# A minibinder against an abalone WSC domain protein

The target was WSC domain-containing protein ARB_07867-like, from Haliotis rufescens.

Target sequence: MGCYPDDPNRMLKDFREESDVMTREWCLVKCREGNYTFAGLEHYTHCFCGDSYVESVYPKKAESECNTPCTGNPQQMCGGVWRLSVFICR

Starting binder: QVFDKERVREKIQELIDAGVFGDDADAVKMGIMQEIVENFKDSILAEGVVTKKQFQAIEIQAIRLRRRLVKEGKSLNEILEALLDFLNEKLQ

The predicted pose of the binder on its target:
């Protein structure tokens, strides 16, 4: 879905976890196992899941702002500083 | 020095006082590194002390330190002091 802003209230509020070897796939699996709609990667190591978000509060940002590589796969971007790389995880 | 501990502490306290984190102390601890980086990264890179890649490596080390201190049950203040000391040491 692209790159989205985050804040301390969190765009995706229903699950959070970190991994020293984070990948997009790991986070999608976690969110899918929890039956959440969205997965979001942030700041190298963070995974968030949620069923909804407030679109007027969290408008899409440029993909270049999601520029922190995933610690488990440096060829993937895991969001950025206060930025989520968001996926639909059906 | 590179990170003014008082400025960073004030910024984090402002967010807590605004009720943004609610009662969730773990949410505050998780967001500390992002708040530090947001306020100081551009200034540090502009001074040329470290490259973007070097700063990314330092960021990851700091995140791992924060995660360890959280598992050890350290307070927000203990974690903040340790992170600022670590970052000031690495950026000299």
């Amino acid at each position: 879905m692209g790159c989205y802003p985050d804040d301390p209230n969190r765009m995706l509020k229903d699950f959070r976890e970190e991994s020293d070897v984070m990948t997009r796939e790991w986070c999608l699996v976690k969110c899918r196992e929890g039956n959440y709609t969205f997965a979001g990667l942030e700041h190298y190591t963070h995974c968030f899941c949620g069923d909804s978000y407030v679109e007027s509060v969290y408008p899409k940002k440029a993909e270049s702002e999601c520029n922190t590589p995933c610690t488990g796969n440096p060829q993937q971007m895991c969001g950025g500083v206060w930025r989520l790389s968001v996926f639909i995880c059906r | 020095q590179v990170f003014d501990k008082e400025r960073v502490r004030e910024k984090i306290q402002e967010l807590i006082d605004a009720g943004v984190f609610g009662d969730d102390a773990d949410a505050v601890k998780m967001g500390i590194m992002q708040e530090i980086v947001e306020n100081f990264k551009d200034s540090i890179l502009a001074e040329g002390v470290v490259t973007k890649k070097q700063f990314q490596a330092i960021e990851i080390q700091a995140i791992r330190l924060r995660r360890r201190l959280v598992k050890e049950g350290k307070s927000l203040n203990e974690i903040l002091e340790a992170l600022l000391d670590f970052l000031n040491e690495k950026l000299q």

All structures and outcomes here were computed, with each effect judged by comparing predicted interfaces, and nothing was measured.

## Helices 2 and 3 and the loop before them

In the predictions, the variant with M30L, E38V and E59I looked like neither a better nor a worse binder than the starting design. On helix 2, L30 still lay against the target's E18 and H46 but no longer reached F48, and V38 traded the target's W82 for V81. On helix 3, I59 kept its packing against the target's Y44 but could not make the glutamate's hydrogen bonds to H43 and Y44. Those bonds were evidently dispensable in this combination. The starting sequence remained the working design.

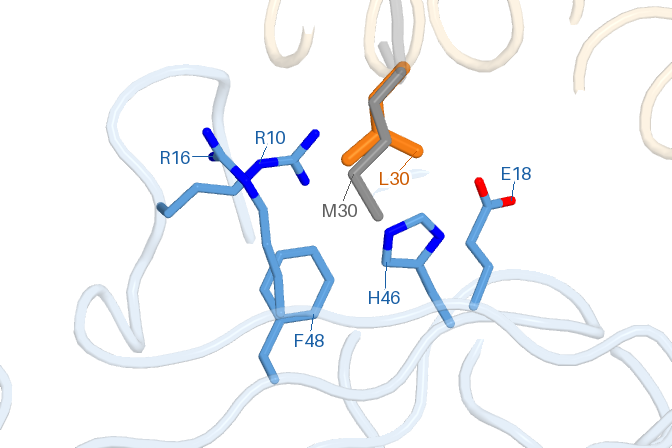
M30L near the target's R10, R16, E18, H46 and F48, with the old side chain in gray, the new one in orange and target residues in blue. Here and below, any dashes link polar atoms that lie close in one sampled model; the text follows the consensus of the predictions, so the two can differ.

The variant carrying F21V, E59F and R67H was predicted to bind far less tightly than the working design. It could not be placed reliably on the target, so only the old contacts offered clues. The binder's loop residue F21 had rested on the target's P8, and R67, on helix 3, had formed a salt bridge with the target's D20 and a hydrogen bond to the E18 backbone. A shorter, mostly neutral histidine would struggle to do that job, though any of the substitutions could have been responsible.

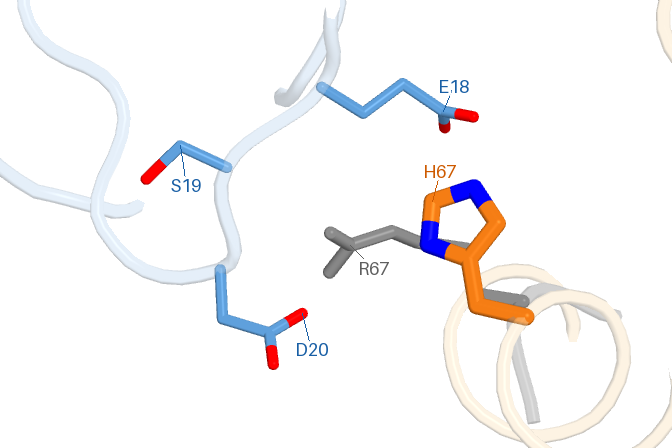
R67H, laid onto the earlier pose, beside the target's E18, S19 and D20.

Computed affinity following V20I, M33S, Q34M and E59Q came out lower. The binder's I20 still met the target's P8, and Q59 preserved the hydrogen bonds to H43 and Y44. On helix 2, S33 gave up a faint contact with the target's H43, while M34 kept its packing but lost the hydrogen bond to the target's E42. The binder's Q56 and R67 also lost bonds to the target backbone. The cost may have been spread over these small losses.

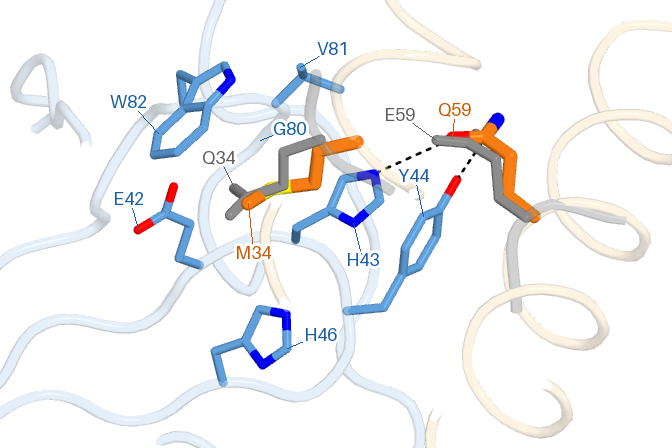
Q34M and E59Q among the target's E42, H43, Y44, V81 and W82.

Modelling G31S suggested better binding. The glycine, on helix 2, had only grazed the target's W82, whereas serine sat against that ring and hydrogen-bonded to the target's R10. A small polar side chain probably filled unused space, and replacing glycine may also have steadied the helix. This variant became the working design.

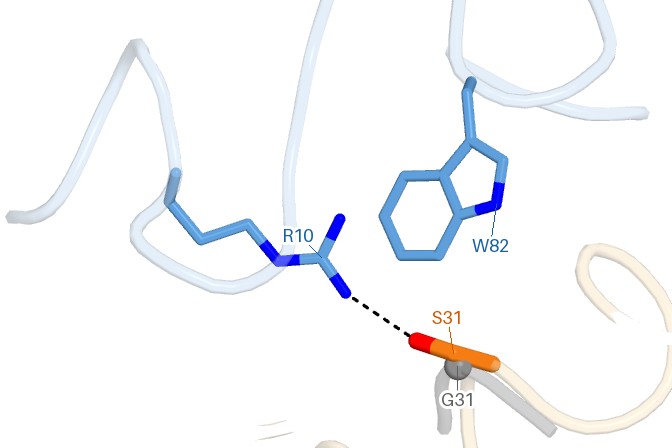
G31S with the target's R10 and W82.

## The helix 3 face and its acidic neighbours

Predicted binding after F21Y, E59K and R67K was far worse than that of the working design, and no dependable pose emerged. The binder's R67 had been bridging the target's E18 and D20. Lysine keeps the charge but lacks the broad guanidinium group that suits a pair of carboxylates. E59K also reversed a charge beside the target's H43 and Y44, so the cause remained open.

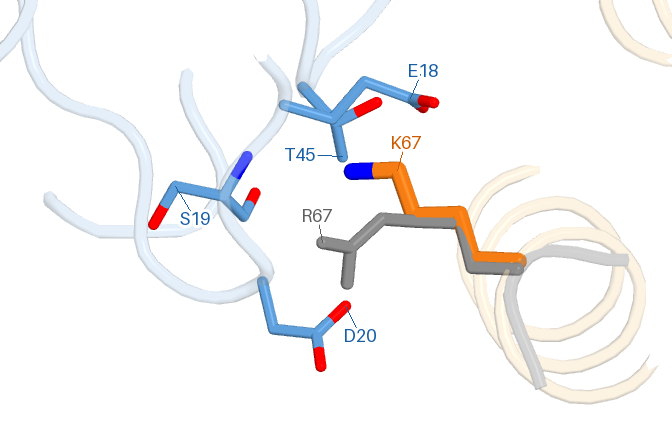
R67K, laid onto the earlier pose, near the target's E18, S19, D20 and T45.

The D24F, E59M and R67K variant looked like a much poorer binder in the model, with no trustworthy placement. Besides altering positions 59 and 67, it removed the charge with which the binder's loop residue D24 had paired with the target's R16. Weakening polar anchors on both the loop and helix 3 may have been too much.

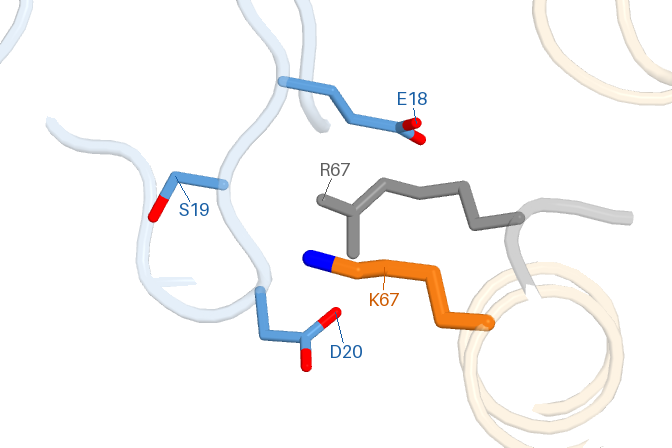
R67K with the target's E18, S19 and D20.

With L15K, Q34E and E81D, the binder was expected to hold the target more tightly. Neither its K15, on helix 1, nor its D81, on helix 4, made lasting contact. E34 lay against the target's E42, H43 and W82 and hydrogen-bonded to the W82 backbone, while the binder's M30 gained packing on R16 and a backbone hydrogen bond to H46. These gains may have outweighed the repulsion between E34 and the target's E42, although the distant substitutions could also have contributed. All three were carried into the working design.

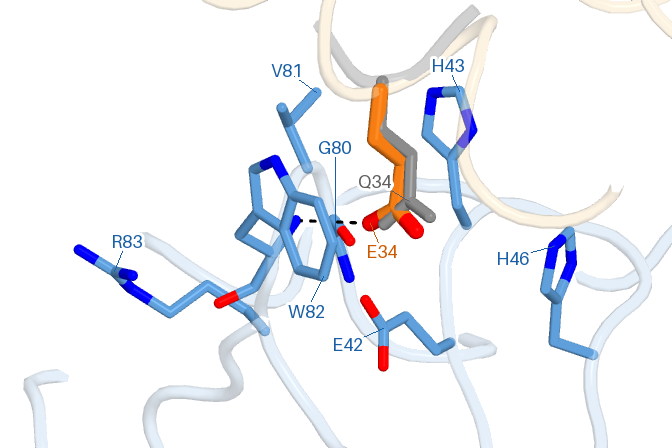
Q34E among the target's E42, H43, H46, V81 and W82.

Modelled affinity following D24F, K41Y, E59Y and R67I fell steeply, and the binder's position was left uncertain. Its K41, on helix 2, had only brushed the target. But F24 could not replace the salt bridge to the target's R16, nor I67 those to E18 and D20. Greasy side chains were probably poor partners for these charges.

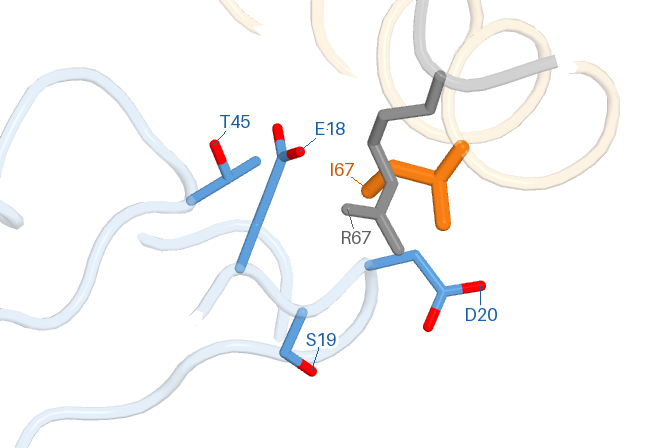
R67I near the target's E18, S19, D20 and T45.

## Around the target's H43 and Y44

The calculation for V8I, E10K, K29R and Q56E pointed to much better binding. The binder's positions 8 and 10, on helix 1, stayed clear of the target. On helix 2, R29 hydrogen-bonded to the target's H43, where the lysine had found no steady partner. On helix 3, E56 kept its packing against the target's Y44 and P69 but lost the bond to the N67 backbone.

The binder also shifted: its D24 added a salt bridge to the target's R10, its A27 settled against W82, and its M30 moved from R16 and E18 toward E42. This new seating may explain the gain, which could not be assigned to one substitution. The variant became the working design.

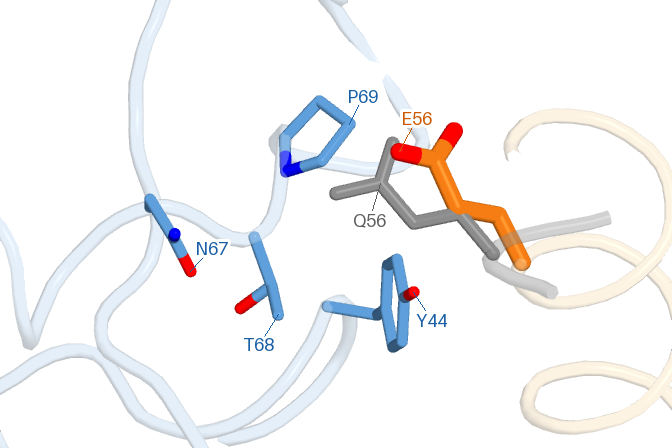
Q56E beside the target's Y44, N67, T68 and P69.

Computed binding after E59A was far weaker than that of the working design. Alanine still touched the target's Y44, but the hydrogen bonds to H43 and Y44 and the packing on H43 were gone. The pose moved, and the binder's V20, R29 and M33 lost contacts too. Since isoleucine had been tolerated in an earlier combination, the likely problem was losing bulk and hydrogen bonding together.

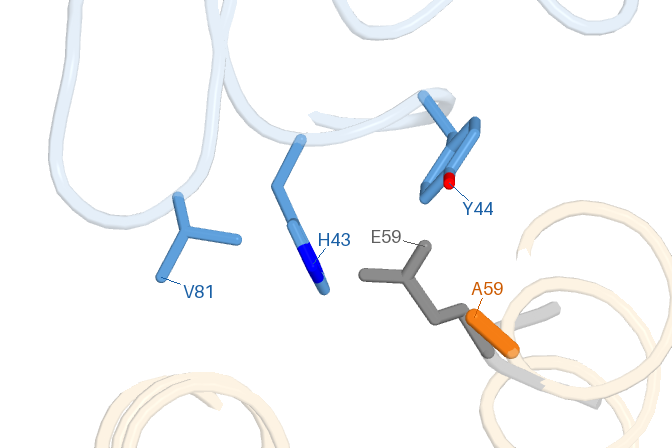
E59A with the target's H43, Y44 and V81.

The R29K, S31A, V37I and E56Q variant looked like a weaker binder in the prediction. Its A31 and I37 rested on the target's W82 and V81, respectively, and Q56 recovered the bond to the N67 backbone. However, K29 let go of the target's H43, the binder's D24 and A27 lost R10 and W82, and M30 slid back toward R16 and E18. Restoring the original residues at 29 and 56 thus accompanied a return toward the old seating, suggesting that one or both had governed the shift.

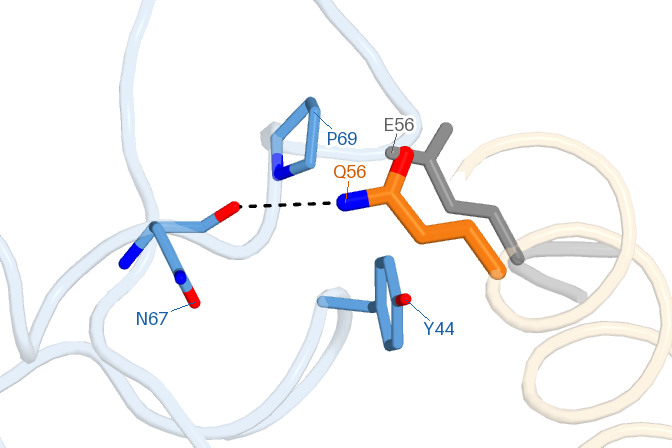
E56Q beside the target's Y44, N67 and P69.

## The charged edges and the W82 patch

The R67Y variant was modelled as binding far less tightly than the working design. Tyrosine lay across the target's E18, S19 and D20 but could not reproduce the salt bridges to E18 and D20. The binder's R64 gained a bond to the D20 backbone, while its V20, R29 and M30 lost contacts. This lone substitution argued that the acidic patch needed a positive partner, and that covering it was not enough.

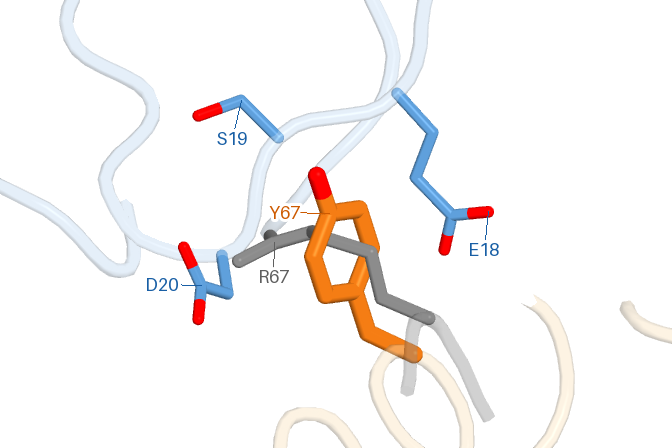
R67Y at the target's E18, S19 and D20, with the old binder laid onto the new pose.

Predicted affinity following D24Q, E34R, E56L and I63Q turned out much lower, without a credible pose. The binder's D24 had paired with the target's R10 and R16, and its I63, on helix 3, had packed against Y44 and T45. Glutamines would remove the charge from the first site and make the second polar, but their effects could not be separated from those at 34 and 56.

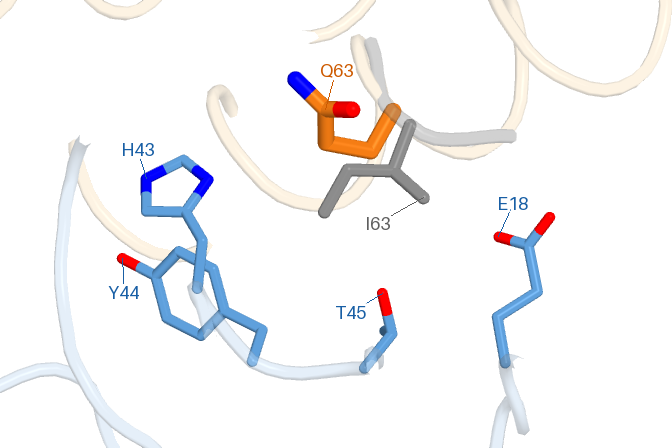
I63Q, laid onto the earlier pose, near the target's E18, H43, Y44 and T45.

Modelling D24E, M33E, E34K and R66F suggested far poorer binding. The binder's E24 kept the salt bridges to the target's R10 and R16, and E33 and K34 retained the old packing partners, though E33 put a charge against the target's hydrophobic V81. On helix 3, F66 lost the arginine's salt bridge to the target's E18 and found nothing in its place. The binder's V20 and F21 also left the target's P8. A new salt bridge from the binder's D26 to R10 apparently did not compensate.

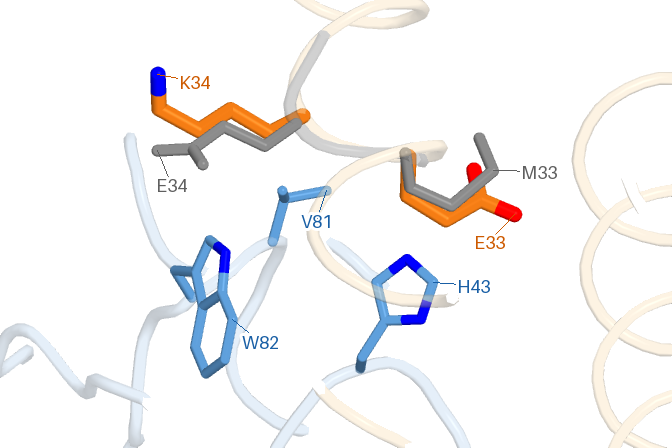
M33E and E34K beside the target's H43, V81 and W82.

Expected binding after F21P, D26E and E59Q was far below that of the working design. The binder's E26, on helix 2, gained salt bridges to the target's R10 and R16 and a hydrogen bond to H46. But the pose shifted, and the binder's D24 lost those same arginines, so the bridges were merely exchanged. P21 and V20 came away from the target's P8, and Q59 held Y44 but lost H43. Proline may have distorted the binder's loop.

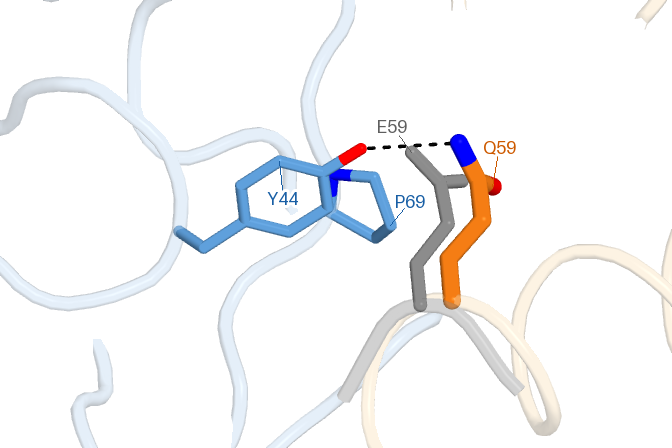
E59Q near the target's Y44 and P69, with the old binder laid onto the new pose.

The E34M variant looked like a much worse binder in the model. Methionine touched more of the target, adding E42, H43 and V81 to W82. Yet the binder moved, and its V20, D24 and A27 lost their contacts with the target's P8, R10 and W82, respectively. The extra packing seemingly came at the expense of the better seating, although the contacts did not reveal why glutamate favored it.

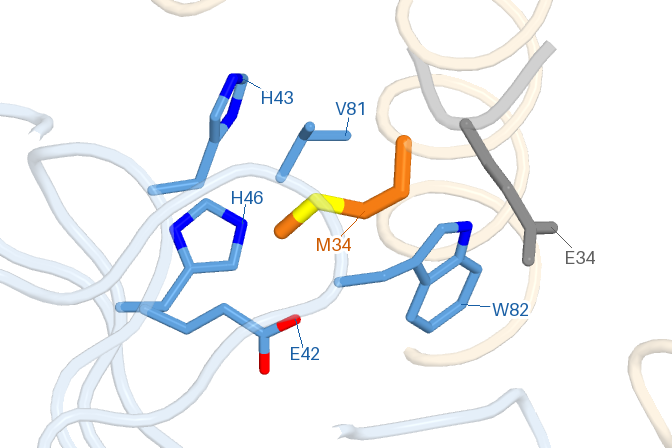
E34M among the target's E42, H43, H46, V81 and W82, with the old binder laid onto the new pose.

## What the target asks of a binder

The best design carried V8I, E10K, L15K, K29R, G31S, Q34E, Q56E and E81D. It had a confidently modelled interface and was predicted to bind far better than the start.

Final binder: QVFDKERIRKKIQEKIDAGVFGDDADAVRMSIMEEIVENFKDSILAEGVVTKKQFEAIEIQAIRLRRRLVKEGKSLNEILDALLDFLNEKLQ

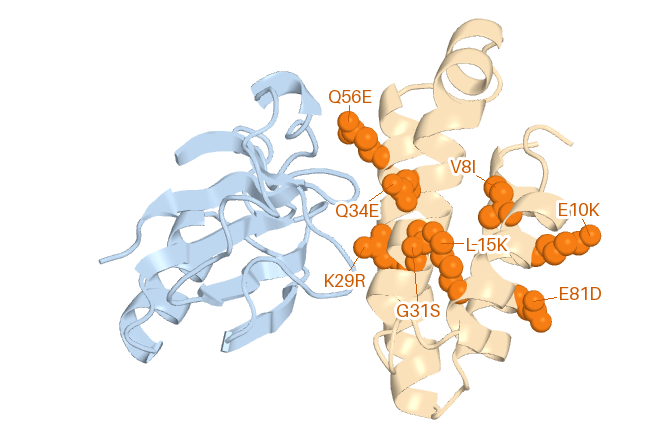
The whole final complex, with the target in pale blue, the binder in pale orange and side chains that differ from the start as orange spheres.

The predictions favored charge matching at the edges: the binder's R64, R66 and especially R67 against the target's E18 and D20, and an acid at binder position 24 against R10 and R16. In the middle, they favored E59 bonding to the target's H43 and Y44, with the binder's E56, I60 and I63 packed around Y44. On helix 2, they favored R29 reaching the target's H43, serine over glycine at 31, and A27, M30, M33 and E34 covering the target's V81 and W82. The binder's V20 and F21 supplied hydrophobic packing on the target's P8.

The clearest things to avoid, each tested alone, were alanine at binder position 59, tyrosine at 67 and methionine at 34. Positive residues at 34 and uncharged ones at 24 also fared badly, though only in combinations. The predictions favored keeping the whole binder seated over adding contacts at any one residue.